# Side-chain replacements in a minibinder against a response regulator domain

The starting design is a helical minibinder of 64 residues, modelled against a response regulatory domain-containing protein from Desulfobacteraceae. None of these binders has been made or tested, so the structures and effects on binding are all predictions.

Target: MCRSFLVVDDSKSMRSAIKRTILRAGFDDLKIFEAKDGKEALCLIESTPIDLIITDYNMPEMDGFEFITILKGKRDYKDIPVLLMTGEINEDKLEKFKNIGVNVHIKKDIKPEEIKPILSFTLNKFE

Starting design: MSEYEKIVRAFREFYRALRRRGLSREEARLRLEDLYELAARRGKPEYAEAAKRAFEEIERELLR

Predicted structure:
Amino acid sequence: MCRSFLVVDDSKSMRSAIKRTILRAGFDDLKIFEAKDGKEALCLIESTPIDLIITDYNMPEMDGFEFITILKGKRDYKDIPVLLMTGEINEDKLEKFKNIGVNVHIKKDIKPEEIKPILSFTLNKFE
Amino acid sequence: MSEYEKIVRAFREFYRALRRRGLSREEARLRLEDLYELAARRGKPEYAEAAKRAFEEIERELLR
Repeated sequence: MCRSFLVVDDSKSMRSAIKRTILRAGFDDLKIFEAKDGKEALCLIESTPIDLIITDYNMPEMDGFEFITILKGKRDYKDIPVLLMTGEINEDKLEKFKNIGVNVHIKKDIKPEEIKPILSFTLNKFE
Repeated sequence: MSEYEKIVRAFREFYRALRRRGLSREEARLRLEDLYELAARRGKPEYAEAAKRAFEEIERELLR
């Protein structure tokens, strides 16, 4: 069965880079959908089954915190795992996200060997 | 290879990757702790127990 990821970031080049990193980490049989902000992401999630979300928090229109708060308030979507992309370490923001159930973050320049264990644990998949 | 051994390998490779990128021992330990919490929260109960023991083993090894 094919898994579906959603990458949410306002930068097309960043979305492409993350997709490439996921592929290089060995997750090559996925469907990876994209959204440029939280509004687009919510619309897509309502029409497309999504197994994991990777999102930036600094986005125009609807930022990542607002997006995830809305998502977690919806019964059908509250259990979709979410990975937060950060450009810098900010413990105050990380704690805000932990309080709404987002406990994992990755840097935007993450390497395949760094993202692989995170995805493995998130998906409960070890070879 | 047992699931415990796979989990320990994943934790070690994650820590090593962070150190190669230049994180200090302390910074890498914090990220490893985040990974442990993910494994404990998202994994099957037996994965959570194995992840806890793997994290403690690696932390002892890296700090002493």

From the binder's first helix, I7, A10 and F11 rest on target F121, F14 lies against target E114, P117 and I118, and R21 forms salt bridges with target D109 and E114. From its second helix, L35 and A39 also meet target F121, L38 covers target V104, D34 pairs with target K98, and R42 touches target P81. Y47, in its third helix, sits against target F126.

Each mutant is made from the best design so far, called the parent, and compared with it. All replacements are in the binder.

## R to P at position 21 and R to L at position 42

What happens when one arginine in each of the first two helices is replaced? The mutant underperforms in silico and cannot be placed reliably on the target. R21 has salt bridges to target D109 and E114, while R42 touches target P81 and hydrogen bonds to the backbone of target N124. Neither new side chain can supply those polar interactions, and proline may also disturb the helix, but the two effects cannot be separated.

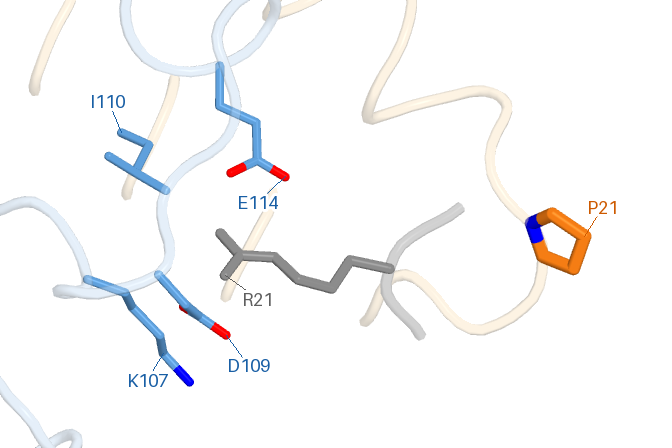
R to P at position 21, laid onto the parent's pose near target D109 and E114, with the old side chain gray, the new one orange and target residues blue. These views use one predicted model apiece and draw its polar contacts as dashes; the text goes by what most predictions agree on, which may be fewer bonds.

## F to Y at position 14

How does a hydroxyl on this first-helix ring affect the design? The mutant outperforms its parent in silico and becomes the new parent. Tyrosine keeps the packing on target P117 and I118 but not on E114. A hydroxyl may suit the boundary between a hydrophobic patch and charged surface, although no new hydrogen bond appears to explain the gain.

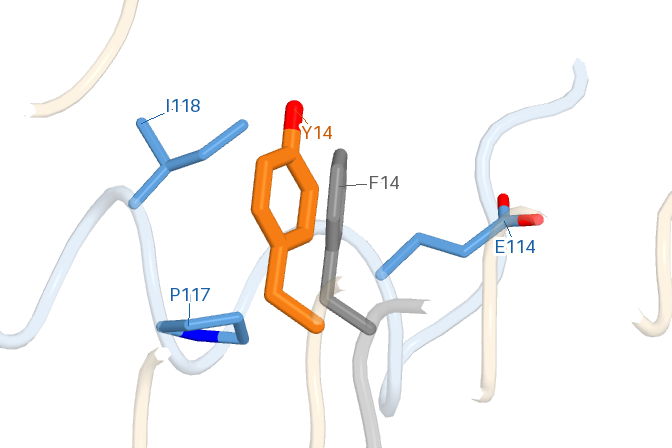
F to Y at position 14, with target E114, P117 and I118.

## D to F at position 34

What follows when an acid in the second helix becomes aromatic? In silico, the mutant underperforms by a wide margin, and its pose is uncertain. D34 forms a salt bridge with target K98 and rests against target N103. Phenylalanine probably fails because it puts an uncharged ring where the lysine had a partner.

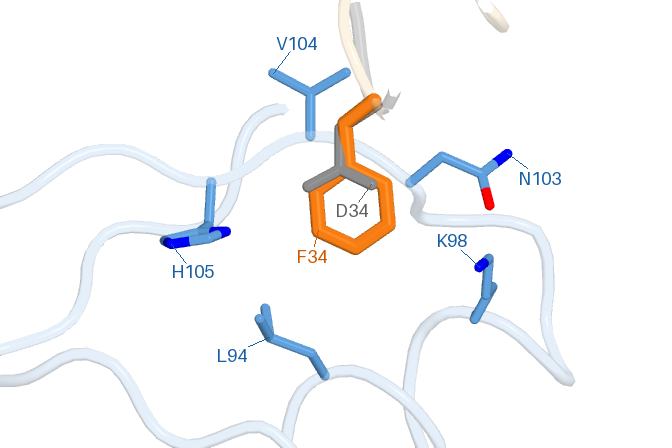
D to F at position 34, with target K98, N103 and H105.

## E to R at position 3

Does reversing a charge early in the first helix matter? The mutant performs about as well as the parent in silico and is not kept. E3 only grazes target N124 and F126, whereas R3 hydrogen bonds to N124. A bond at this edge may be worth little because water competes for it.

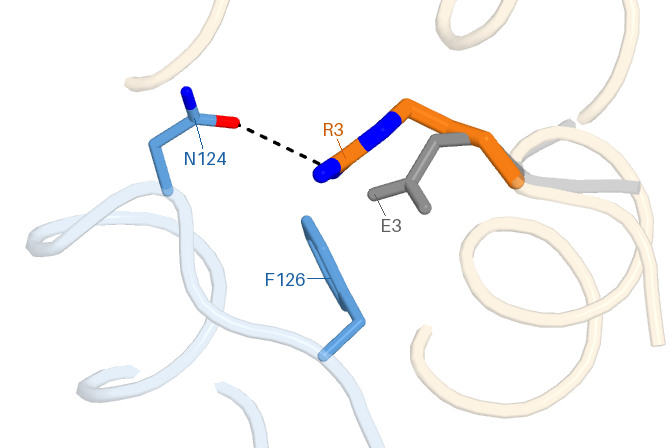
E to R at position 3, with target N124 and F126.

## R to K at positions 20 and 21

How do two lysines compare with two arginines in the first helix? They underperform in silico. Binder R20 only brushes target E113, and K20 has no lasting contact. Binder K21 keeps the salt bridge to target E114 but loses arginine's salt bridge and backbone hydrogen bond to target D109. That loss is the likelier cause, and new contacts from binder R9 to target E127 and binder L38 to target T122 do not make up the difference.

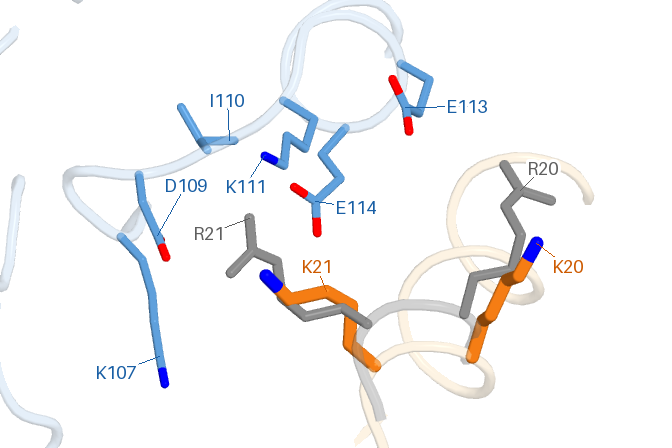
R to K at positions 20 and 21, with target D109, E113 and E114.

## R to Y at position 41

What does tyrosine do late in the second helix? This mutant underperforms the parent in silico. R41 lies against target G101 and hydrogen bonds to its backbone, whereas Y41 merely skims target N103. Binder Y47 also loses its packing on target F126. A rigid ring seems less able than a flexible polar chain to reach this loop's backbone.

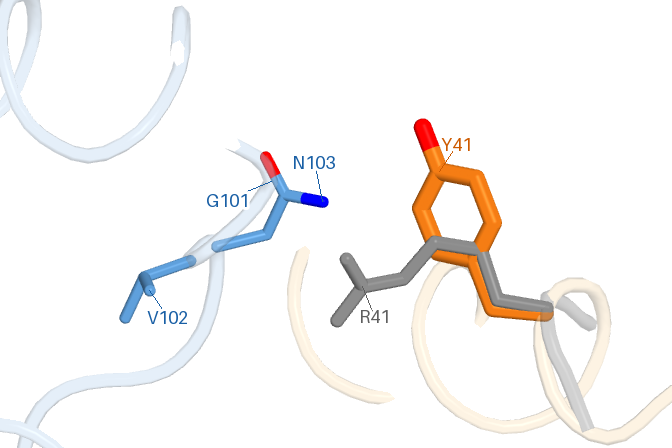
R to Y at position 41, with target G101 and N103.

## A to Y at position 17

What comes of enlarging this small first-helix residue? The result underperforms in silico. A17 touches target E114, and tyrosine adds packing on target I110, but binder R21 loses its salt bridge to target D109. The ring, one helical turn away, may crowd the arginine and cost more than it adds.

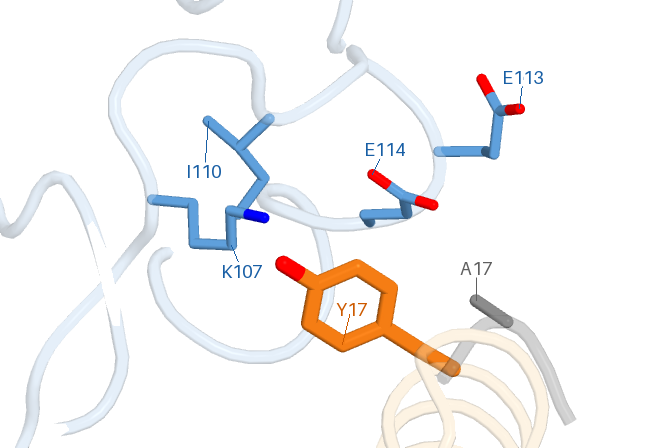
A to Y at position 17, with target I110 and E114.

## I to E at position 7 and R to Q at position 41

How does the design respond to these replacements in its first two helices? It underperforms severely in silico, with no dependable binding arrangement. Binder I7 lies on target F121 and F126, and binder R41 bonds to the backbone of target G101. Glutamine can still donate a hydrogen bond, so a charge against the aromatic rings is the stronger suspect, though this mutant does not isolate it.

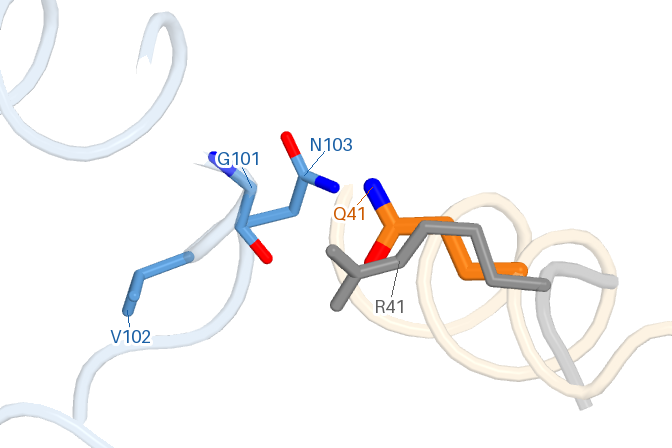
R to Q at position 41, with target G101 and N103.

## D to S at position 34 and R to L at position 42

What is the effect of removing two opposite charges from the second helix? The mutant underperforms heavily in silico, and its placement is doubtful. Serine cannot reproduce the salt bridge from binder D34 to target K98. Leucine's side chain cannot hydrogen bond, whereas binder R42 in this parent bonds to the backbone of target T122. Either replacement could be responsible.

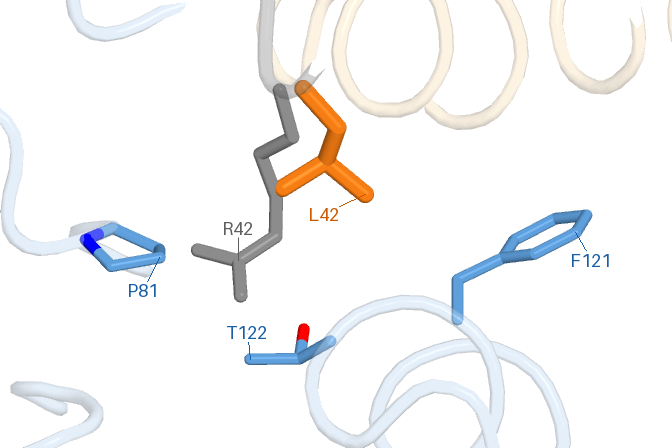
R to L at position 42, with target P81, F121 and T122.

## R to I at position 21 and R to L at position 41

How do hydrophobic side chains fare in place of these arginines? They greatly underperform in silico, leaving no trustworthy pose. Binder R21 engages target D109 and E114, and binder R41 the backbone of target G101. Both sites offer polar partners that hydrocarbon cannot satisfy, though each replacement's share of the loss is unknown.

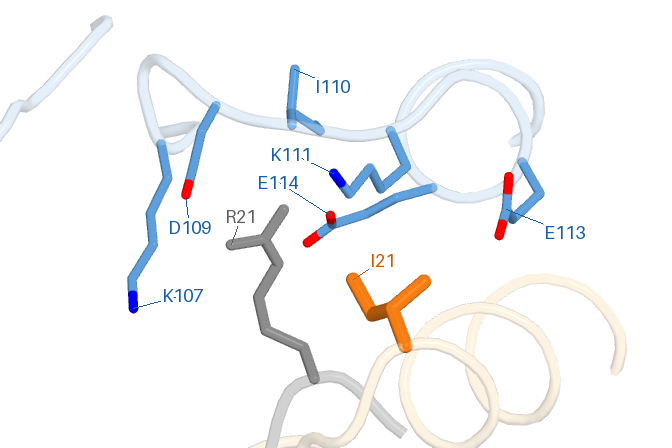
R to I at position 21, with target D109 and E114.

## L to H at position 38

What happens when this second-helix leucine becomes a polar ring? The mutant outperforms by a large margin in silico and takes over as parent. Histidine preserves the packing on target V104 and adds a hydrogen bond to target T122, while binder E37 now rests against target N103. The ring probably suits the site because it can both cover a nonpolar side chain and satisfy a nearby polar group.

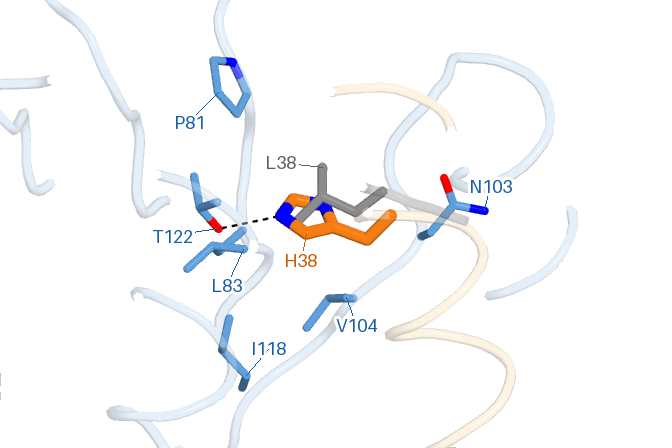
L to H at position 38, with target V104 and T122.

## D to G at position 34

What if this second-helix side chain is removed altogether? In silico, the mutant underperforms sharply. The salt bridge to target K98 disappears, and glycine scarcely reaches target N103 and V104. Binder R31 gains a hydrogen bond to target H105, but binder R41 and R42 come close to like charges on target K72 and R3, respectively. The missing acid is the likely cause, perhaps compounded by glycine's weak preference for helices.

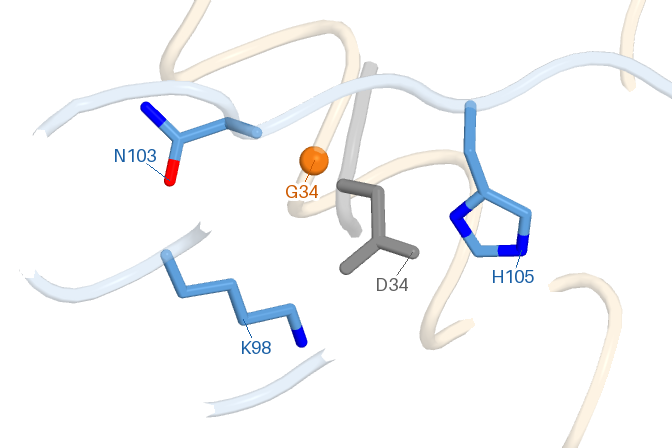
D to G at position 34, with target K98, N103 and H105.

## E to L at position 37 and R to Q at position 41

How does the second helix fare with neutral residues at these positions? The pair outperforms in silico and is carried forward. In the parent, binder E37 and R41 both hydrogen bond to target N103. L37 gives up that bond but keeps the packing, while Q41 bonds to both N103 and the backbone of target G101. An amide may fit this loop well, but neither replacement can take sole credit. The result does suggest that glutamate at position 7 caused the earlier loss involving Q41.

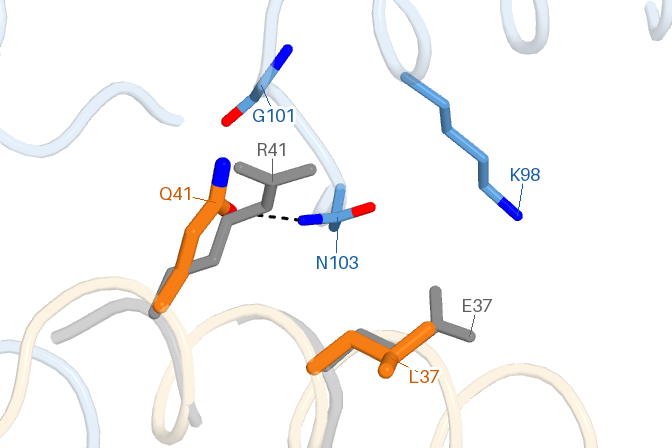
E to L at position 37 and R to Q at position 41, with target G101 and N103.

## K to P at position 44

What does proline do in the loop after the second helix? The mutant is roughly level with the parent in silico and is set aside. Neither residue holds a steady contact with the target. Small shifts elsewhere may cancel: binder R31 gains a hydrogen bond to target H105, for example, while binder Q41 loses one to target N103.

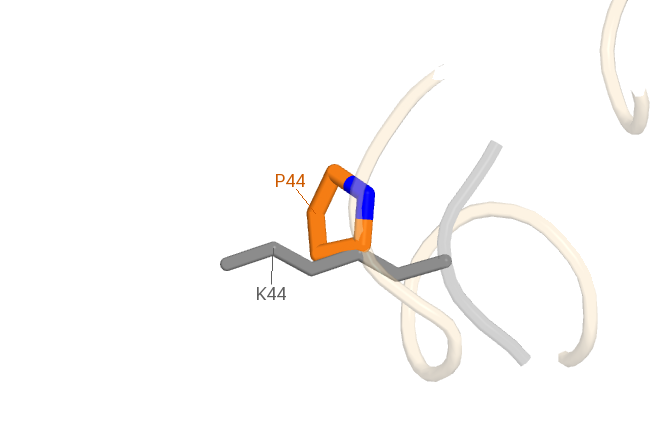
K to P at position 44, with no target residue close enough to draw.

## S to T at position 2

Does an extra methyl group at the binder's N-terminal end make a difference? Performance in silico is essentially unchanged, and the parent stays. Neither serine nor threonine engages the target consistently, so this conservative replacement has little to act on.

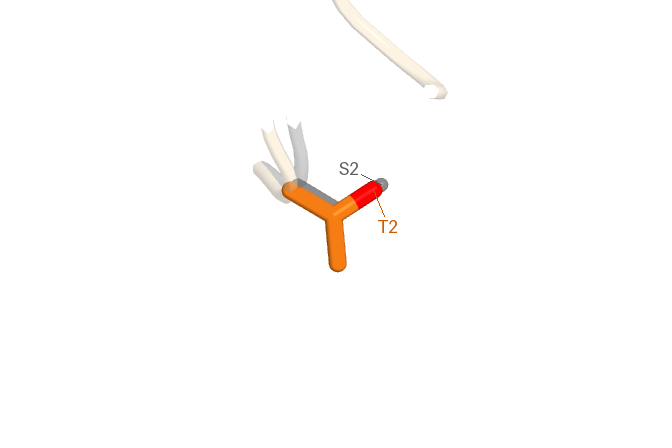
S to T at position 2, with no target residue near enough to show.

## R to K at position 21

How does lysine perform here as the only replacement? It underperforms markedly in silico. Binder K21 retains the packing and salt bridge with target E114, but loses the packing on target K107 and both the salt bridge and backbone hydrogen bond to target D109. Positive charge alone appears insufficient: arginine's broad guanidinium group can serve several partners at once.

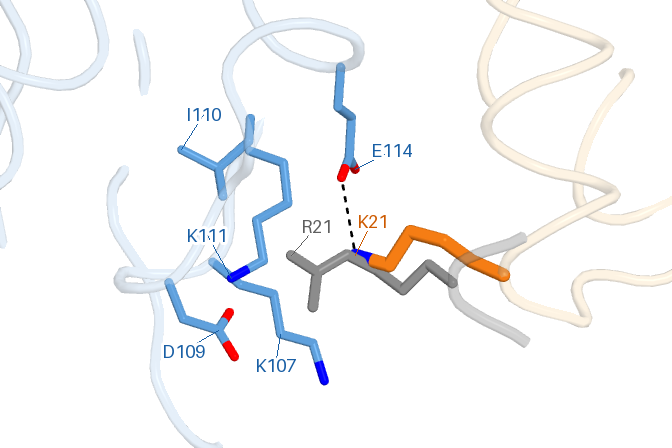
R to K at position 21, with target K107, D109 and E114.

## R to E at position 42

What does a charge reversal do at the end of the second helix? The mutant underperforms the parent by far in silico. Both side chains rest on target P81, so the contacts do not explain the loss. Repulsion from nearby target D79 is only a possibility.

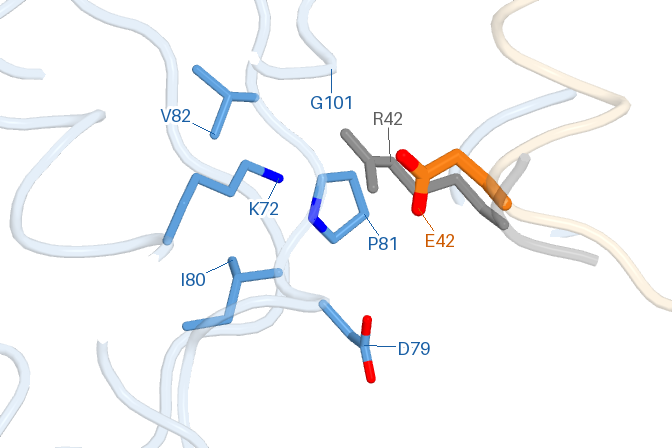
R to E at position 42, with target D79 and P81.

## L to Y at position 23 and D to G at position 34

What results from combining a loop tyrosine with a second-helix glycine? In silico, the combination underperforms badly. Binder Y23 reaches target K107, where leucine had no steady contact, but binder G34 forfeits the salt bridge to target K98. Binder R21 also loses its hydrogen bond to the backbone of target D109. Glycine alone caused a large loss in an earlier parent, so it probably accounts for much of this one.

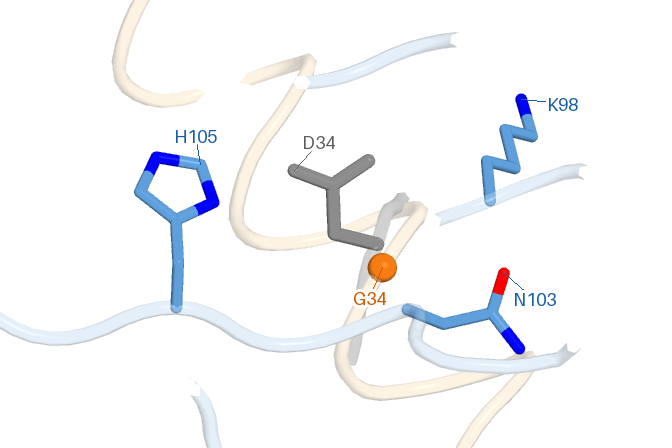
D to G at position 34, with target K98, N103 and H105.

## A to N at position 39

How does an amide compare with a methyl group at this second-helix position? It underperforms drastically in silico. Both residues touch target F121, but with asparagine, binder Y47 loses its hydrogen bond to the backbone of F121. The larger, polar side chain probably disrupts a close fit around the target's ring.

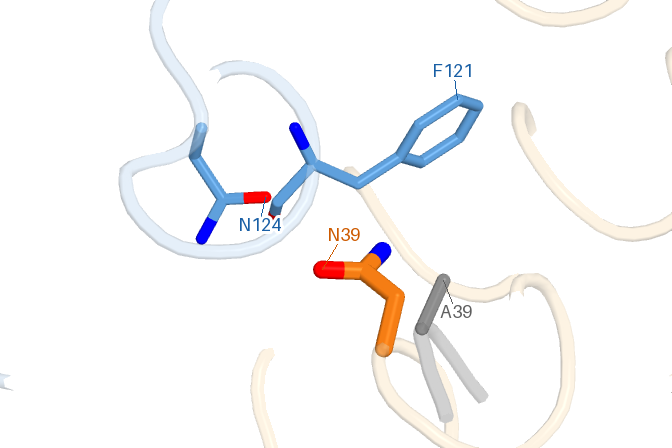
A to N at position 39, with target F121 and N124.

## The best design and what the target wants

The best design overall carries F to Y at position 14, E to L at position 37, L to H at position 38 and R to Q at position 41. It far outperforms the starting design in silico, and its interface is predicted with confidence.

Final design: MSEYEKIVRAFREYYRALRRRGLSREEARLRLEDLYLHAAQRGKPEYAEAAKRAFEEIERELLR

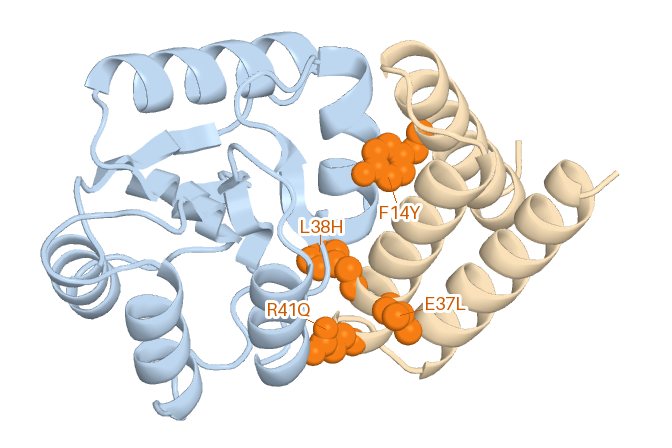
The final complex, with the target pale blue, the binder pale orange and side chains that differ from the start as orange spheres.

The predictions favor a nonpolar center around target I118, F121 and F126, supplied by binder I7, A10, F11, L35 and A39, with binder Y47 alongside. At its borders they favor rings with a polar group: binder Y14 on target P117 and I118, and binder H38 between target V104 and T122.

Around that center, the predicted preferences are specific. Binder position 21 wants arginine for target D109 and E114, and position 34 wants aspartate for target K98. Binder L37 and Q41 together suit the target's G101 and N103, and arginine is preferred at binder position 42, for reasons that remain unclear.

The predictions argue against disturbing either salt-bridge site, placing tyrosine at binder position 17 or 41, putting an acid at position 42, or setting an amide at position 39. A charge at position 7 probably belongs with these. The replacements tried at binder positions 2, 3 and 44 make little computed difference.